Q: How does a helical binder hold a site where an exposed β-strand mixes aromatic rings and backbone groups, with charged residues on either side?

A: It has to cover the nonpolar surface while leaving polar groups paired with either a partner or water. Here the target is an Spx/MgsR family RNA polymerase-binding regulatory protein, and the binder is a 71-residue minibinder. All structures, and whether each change helps or hurts binding, are computed predictions that no measurement has confirmed.

Q: The target sequence is: MTTTIYGIPNCQTVQKALKWLDNNNIAYTFWDYKKLGIDKSHLEKWCNMHTWQKVLNQSGMMWRKASPEAKEKVIDQASAIEYMITTPTSIKRPIIESDSKIVIGFNPESYATIFG

The starting binder is: ESVHQRFRDRFRRYFFELAEGASPRQRERLMEAQALYNRALVAAKRLGAGGELYRRLYDYFRRDLDRIVQQ

This is the structural model for those sequences.
Amino acid sequence: MTTTIYGIPNCQTVQKALKWLDNNNIAYTFWDYKKLGIDKSHLEKWCNMHTWQKVLNQSGMMWRKASPEAKEKVIDQASAIEYMITTPTSIKRPIIESDSKIVIGFNPESYATIFG
Amino acid sequence: ESVHQRFRDRFRRYFFELAEGASPRQRERLMEAQALYNRALVAAKRLGAGGELYRRLYDYFRRDLDRIVQQ
């Protein structure tokens, strides 16, 4: 019933997800967490559902280039959430929240299951 | 760029301009308005609506956004 997509609008992966939703006539609300930030409660919900390791983008060049000091501080869900609040570009994108379901990334098979 | 996509993107840009300076309560109300607008746009697309309906929907909901941030 209620679908929200979180991400950054100029990201190619987010645009692929938006195009999929548009092509399938899914009404959605978009939240740009780089422009508006993201609160702790959303990050807690996502990390509880999937794990902080799946929500935090540890595969990207920005994480690979982050200082050893920054990486050492991110050791559990609480520290990962604090890092993502201050560094929203470190959150995997997009994240789709539809009713009680949360999908991380562009995943058309998961989207088809949720919306199909 | 379809007329549906054009009005969705225009509204989204205006929404974020207002939301950036808005309080948390105002942001909740702005998100509710966005949800209603997006549902109206999907309905308009399914009906094969022309540009005039899209323009009227945009004008109506843009004024709603304005009222929210002026409260």

In each mutation the residue changed is the binder's. What happens with R8->F? The arginine, in helix 1, forms a salt bridge with target D22 and a hydrogen bond to target Y28.

A: This design comes out behind the start in the prediction and has no reliable bound pose. A rigid ring may fit poorly where a flexible chain lay, and it replaces neither polar contact.

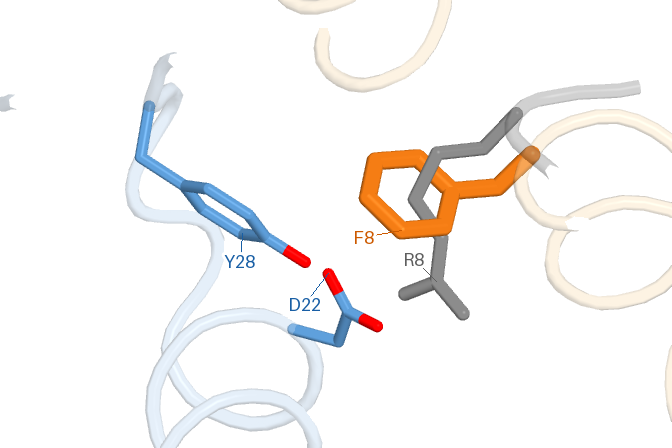
R8->F beside target D22 and Y28, with the old side chain gray, the new one orange and target residues blue. The close-ups each come from a single predicted structure, whose polar contacts are dashed; the text goes by what most predictions agree on, which may be fewer bonds.

Q: What about N38->I in helix 2? The asparagine rests against target Y28 and hydrogen-bonds to its backbone.

A: It also falls behind the start, and its placement is uncertain. Isoleucine branches right beside the backbone, a shape that may sit awkwardly against the target's strand.

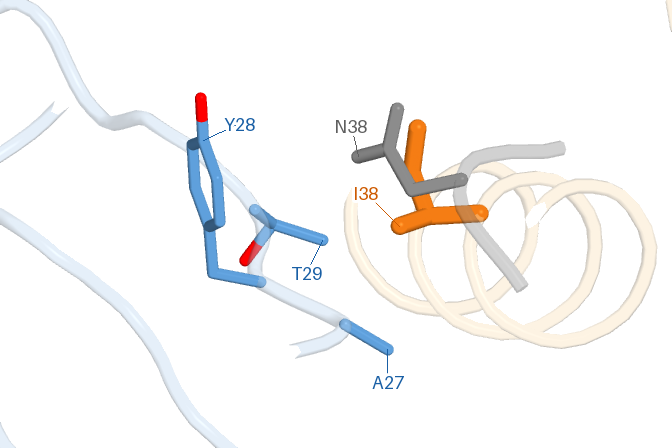
N38->I with target A27, Y28 and T29.

Q: F16, in helix 1, lies against target F30, W31, D32, K35 and L36. How does F16->L fare?

A: The prediction puts it about level with the start. Leucine keeps only D32 and L36, which suggests that the ring's broad coverage is dispensable. The mutation is not kept.

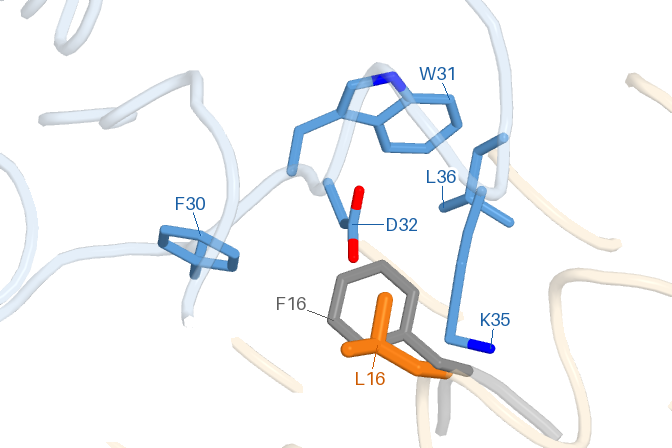
F16->L among target F30, W31, D32, K35 and L36.

Q: And R39->Y, where the helix 2 arginine leans on target A27?

A: Again a tie, so R39 stays. Tyrosine touches the same alanine, whose small methyl group probably offers a ring little extra surface.

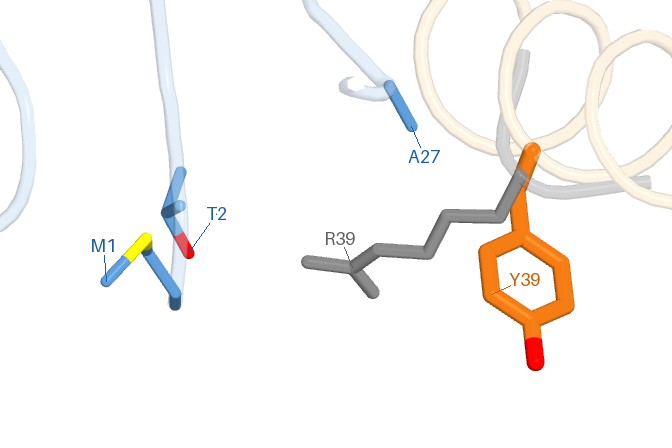
R39->Y near target M1, T2 and A27.

Q: F15, in helix 1, only grazes target F30. What does F15->Y do?

A: It comes out far behind the start, with no trustworthy pose. So light a contact does not explain this. The added hydroxyl might be buried without a partner, or might disturb the binder's own helix packing.

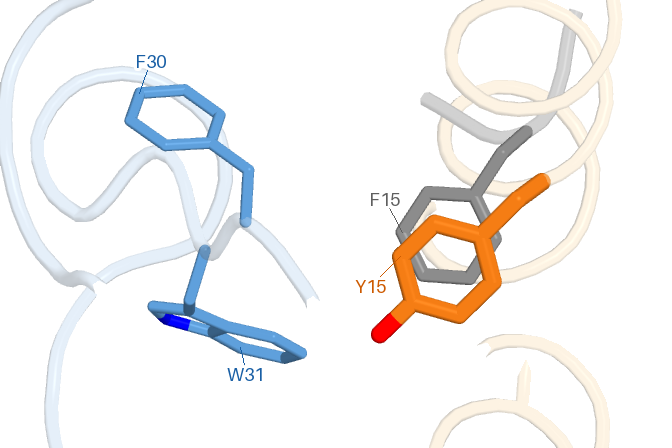
F15->Y beside target F30 and W31.

Q: Suppose R8->L is paired with R27->N. R8 bonds to target D22 and Y28, while R27, in helix 2, lies against target W31 and L36 and hydrogen-bonds to the L36 backbone.

A: The pair trails the start, and the model cannot settle on a complex. Asparagine is probably too short to do the work of R27, but either mutation could be responsible.

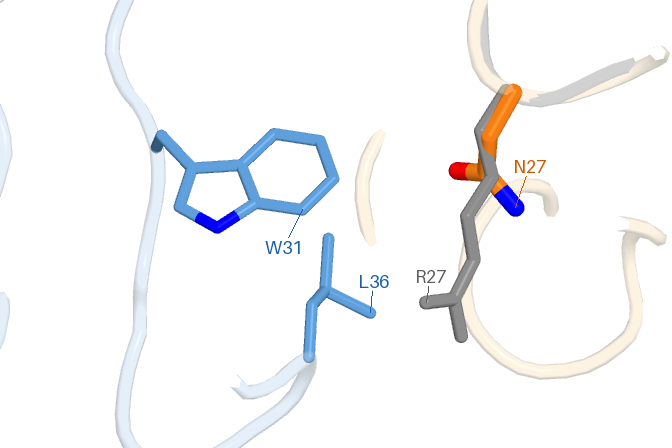
R27->N near target W31 and L36, with the variant laid onto the earlier design's pose.

Q: What if F16, with its contacts from target F30 to L36, is changed by F16->M?

A: Predicted binding is about unchanged, and the start remains the best design so far. Methionine reaches target D32, K35 and L36, while binder F15 gains contact with target W31. That neighbor may make up for some of the lost ring.

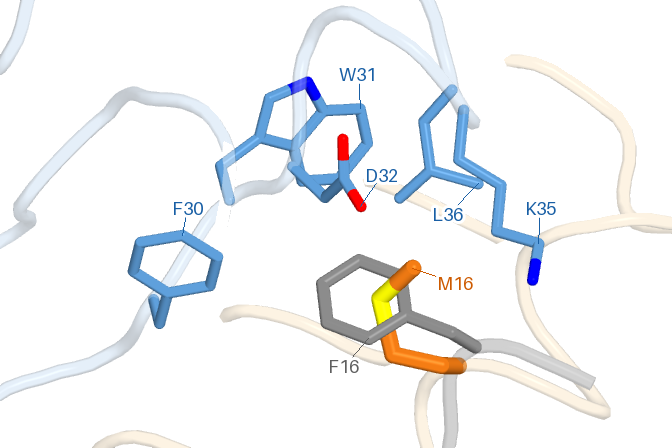
F16->M among target F30, W31, D32, K35 and L36.

Q: Now take E20->A with N38->I. E20, in helix 1, touches target K35, and N38 holds the Y28 backbone.

A: This design lands far behind the start, without a dependable pose. N38->I already lost ground alone, and removing an acid beside a target lysine may add to the cost.

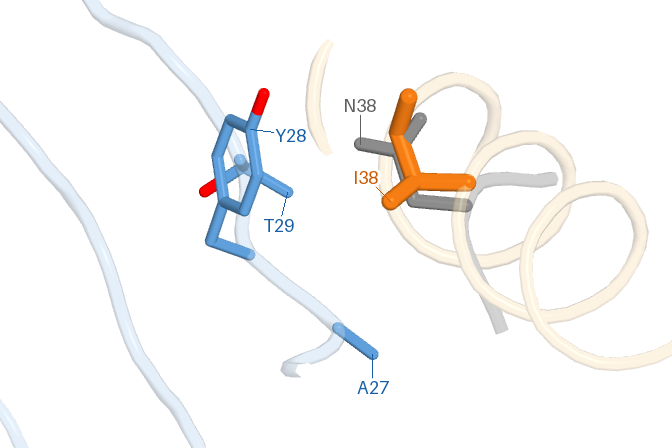
N38->I with target A27, Y28 and T29.

Q: How about N38->S, shortening the residue that touches and hydrogen-bonds to target Y28?

A: It comes out far ahead in the prediction and becomes the best design so far. Serine keeps the bond to the Y28 backbone and sits against target A27. Binder R8 now lies against target D22 but loses its hydrogen bond to Y28. The smaller residue may let the helix settle more comfortably on the strand.

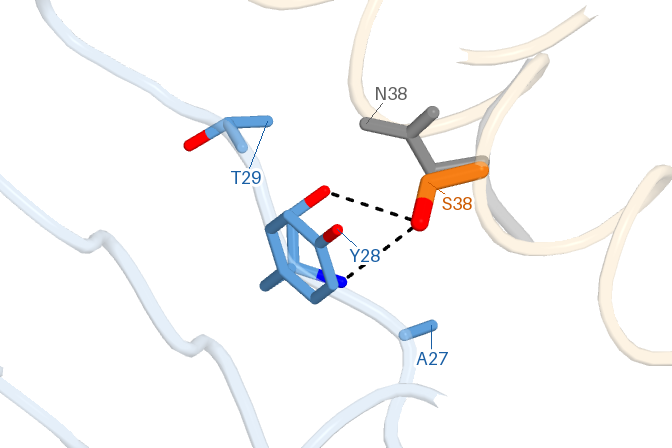
N38->S with target A27, Y28 and T29.

Q: On that serine design, E20 only brushes target K35 and L36, and R39 only brushes A27. What follows from E20->K with R39->E?

A: The prediction places it far behind, so both are dropped. K20 still grazes L36, E39 grazes A27, and binder R8 regains its bond to target Y28. These small shifts do not account for the loss. Repulsion between K20 and target K35 is plausible, but neither charge reversal is tested alone.

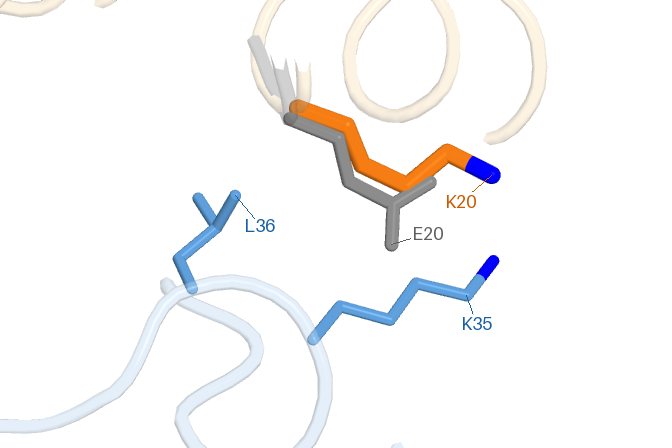
E20->K near target K35 and L36.

Q: S38 touches target A27 and bonds to the Y28 backbone. What does S38->F give?

A: It moves ahead of the serine design and is now the best design so far. Phenylalanine gives up the hydrogen bond and lies against Y28, so aromatic packing apparently more than repays that bond. Unlike isoleucine, it carries its bulk away from the backbone, which may be why it fits.

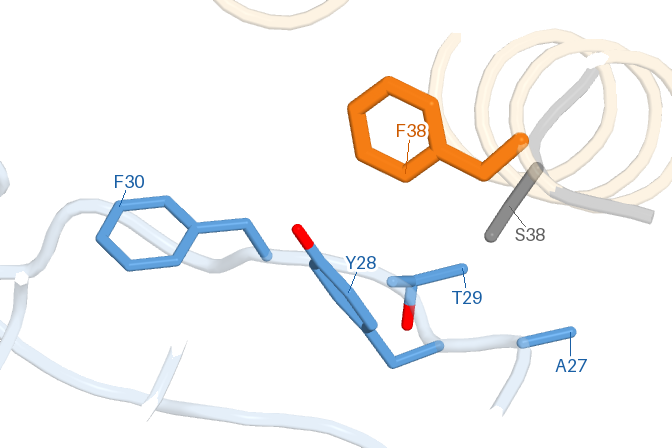
S38->F with target A27, Y28, T29 and F30.

Q: With F38 in place, consider F16->Y and A19->E. F16 still covers target F30, W31, D32, K35 and L36, and A19, in helix 1, touches L36.

A: Together they come out far behind, and no convincing pose emerges. A charged glutamate against leucine could be costly, as could a buried tyrosine hydroxyl. The two cannot be separated here.

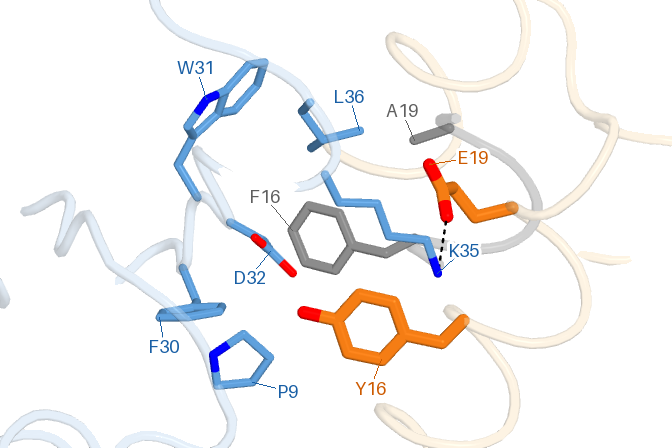
F16->Y and A19->E with target P9, F30, W31, D32, K35 and L36.

Q: And F16->R with M31->F? F16 has those same contacts, and M31, in helix 2, rests on target T29 and W31.

A: This pair too falls far behind the F38 design, its binding mode unresolved. Arginine would bring positive charge near target K35, and a ring at 31 might crowd W31. Either or both could matter.

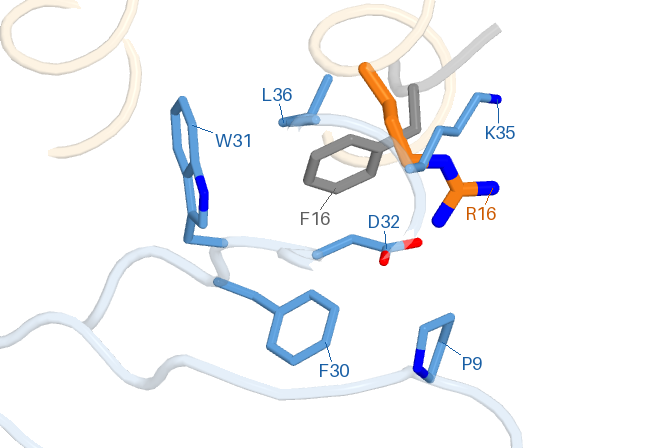
F16->R with target P9, F30, W31, D32, K35 and L36.

Q: V42, in helix 2, sits against N25 and A27 in a target loop. What about V42->T?

A: It comes out behind, so valine stays. Threonine keeps N25 but loses A27. The two residues have nearly the same shape, so the methyl that became a hydroxyl was probably making a useful nonpolar contact.

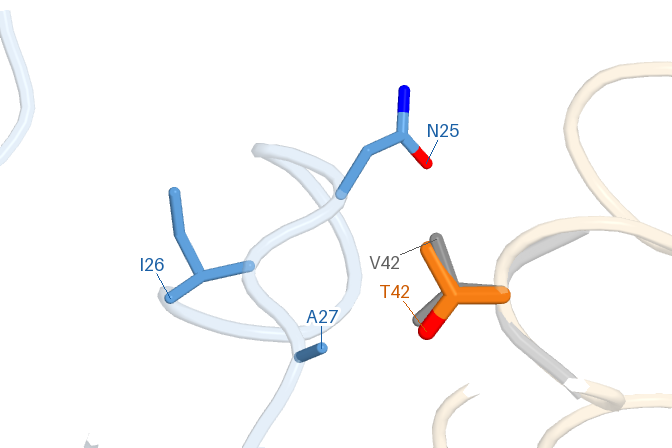
V42->T beside target N25, I26 and A27.

Q: What of R39->H with K45->E? R39 skims target A27, while K45, in helix 2, hydrogen-bonds to target N25 and the D22 backbone.

A: The prediction leaves it far behind the F38 design, with no secure placement. Glutamate cannot donate those hydrogen bonds and would put negative charge near D22. That makes it the likelier cause, though histidine may contribute.

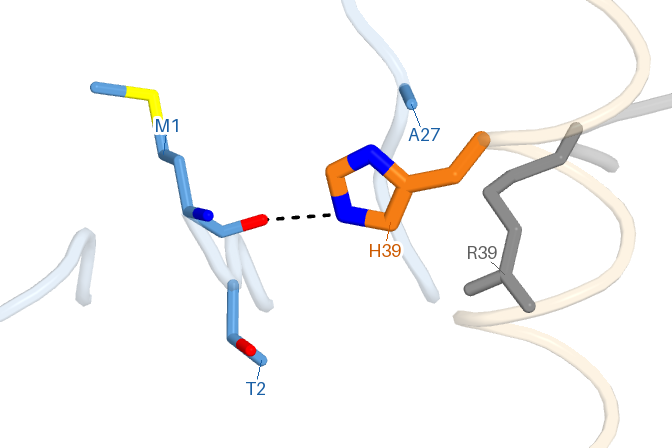
R39->H near target M1, T2 and A27.

Q: How do R8->M and F16->T do together? R8 lies against target D22 in a salt bridge, and F16 spans target F30, W31, D32, K35 and L36.

A: They come out ahead of the F38 design, and both are kept. M8 rests on target Y28, and T16 retains D32, K35 and L36. Binder Q5 now touches target D22, while binder R12 meets L18 and hydrogen-bonds to Y28. The contact of R12 with target P9 is lost, as are the salt bridge from E20 to target K35 and the bond from K45 to the D22 backbone. Helix 1 may be reseating around Y28, but neither mutation can be credited alone.

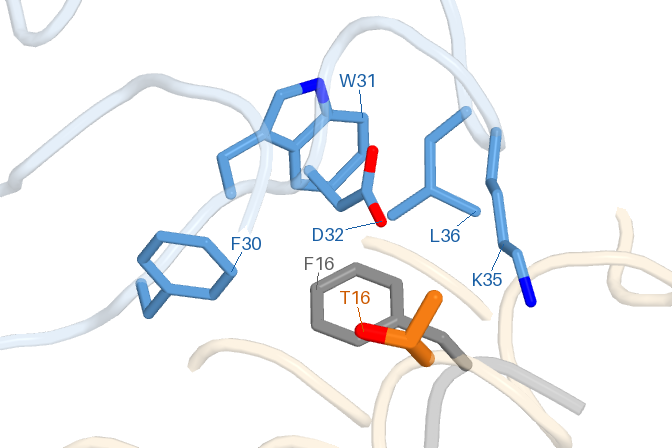
F16->T among target F30, W31, D32, K35 and L36.

Q: Which design is best overall?

A: That last one, carrying R8->M, F16->T and N38->F. It comes out far ahead of the start in the prediction, with a confidently modelled interface.

Its sequence is: ESVHQRFMDRFRRYFTELAEGASPRQRERLMEAQALYFRALVAAKRLGAGGELYRRLYDYFRRDLDRIVQQ

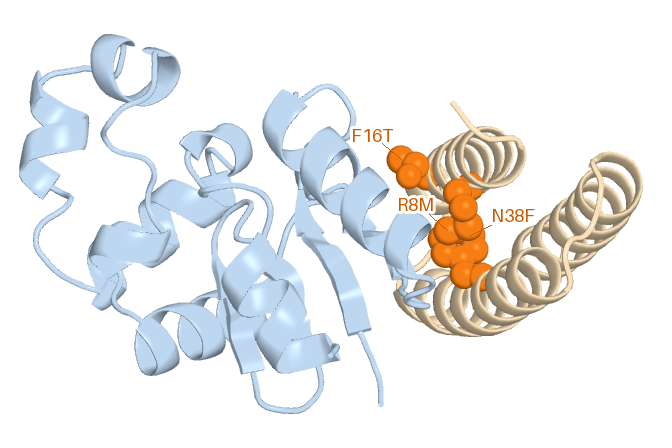
The final complex, with the target pale blue, the binder pale orange and side chains that differ from the start as orange spheres.

Q: What does this target want from a binder?

A: The predictions favor surrounding target Y28, with a phenylalanine at binder position 38, a flexible methionine at 8 and a hydrogen bond from R12. Position 38 gives the clearest evidence: serine beats asparagine, phenylalanine beats serine, and isoleucine does poorly.

Around target W31 and L36, the favored design uses the nonpolar F15, A19 and M31, along with the long chain of R27. Position 16 needs no ring, since leucine and methionine are tolerated and threonine succeeds alongside M8. Binder R27 and Q34 hydrogen-bond to the target's backbone, though neither is tested alone. At the target's loop, the predictions favor a nonpolar V42, with K45 bonding to N25.

They argue against phenylalanine at 8 and against hydroxyls at 15 or 42. More tentatively, because the evidence comes from paired mutations, they also argue against acids at 19, 39 or 45, positive charge at 16 or 20, and a ring at 31.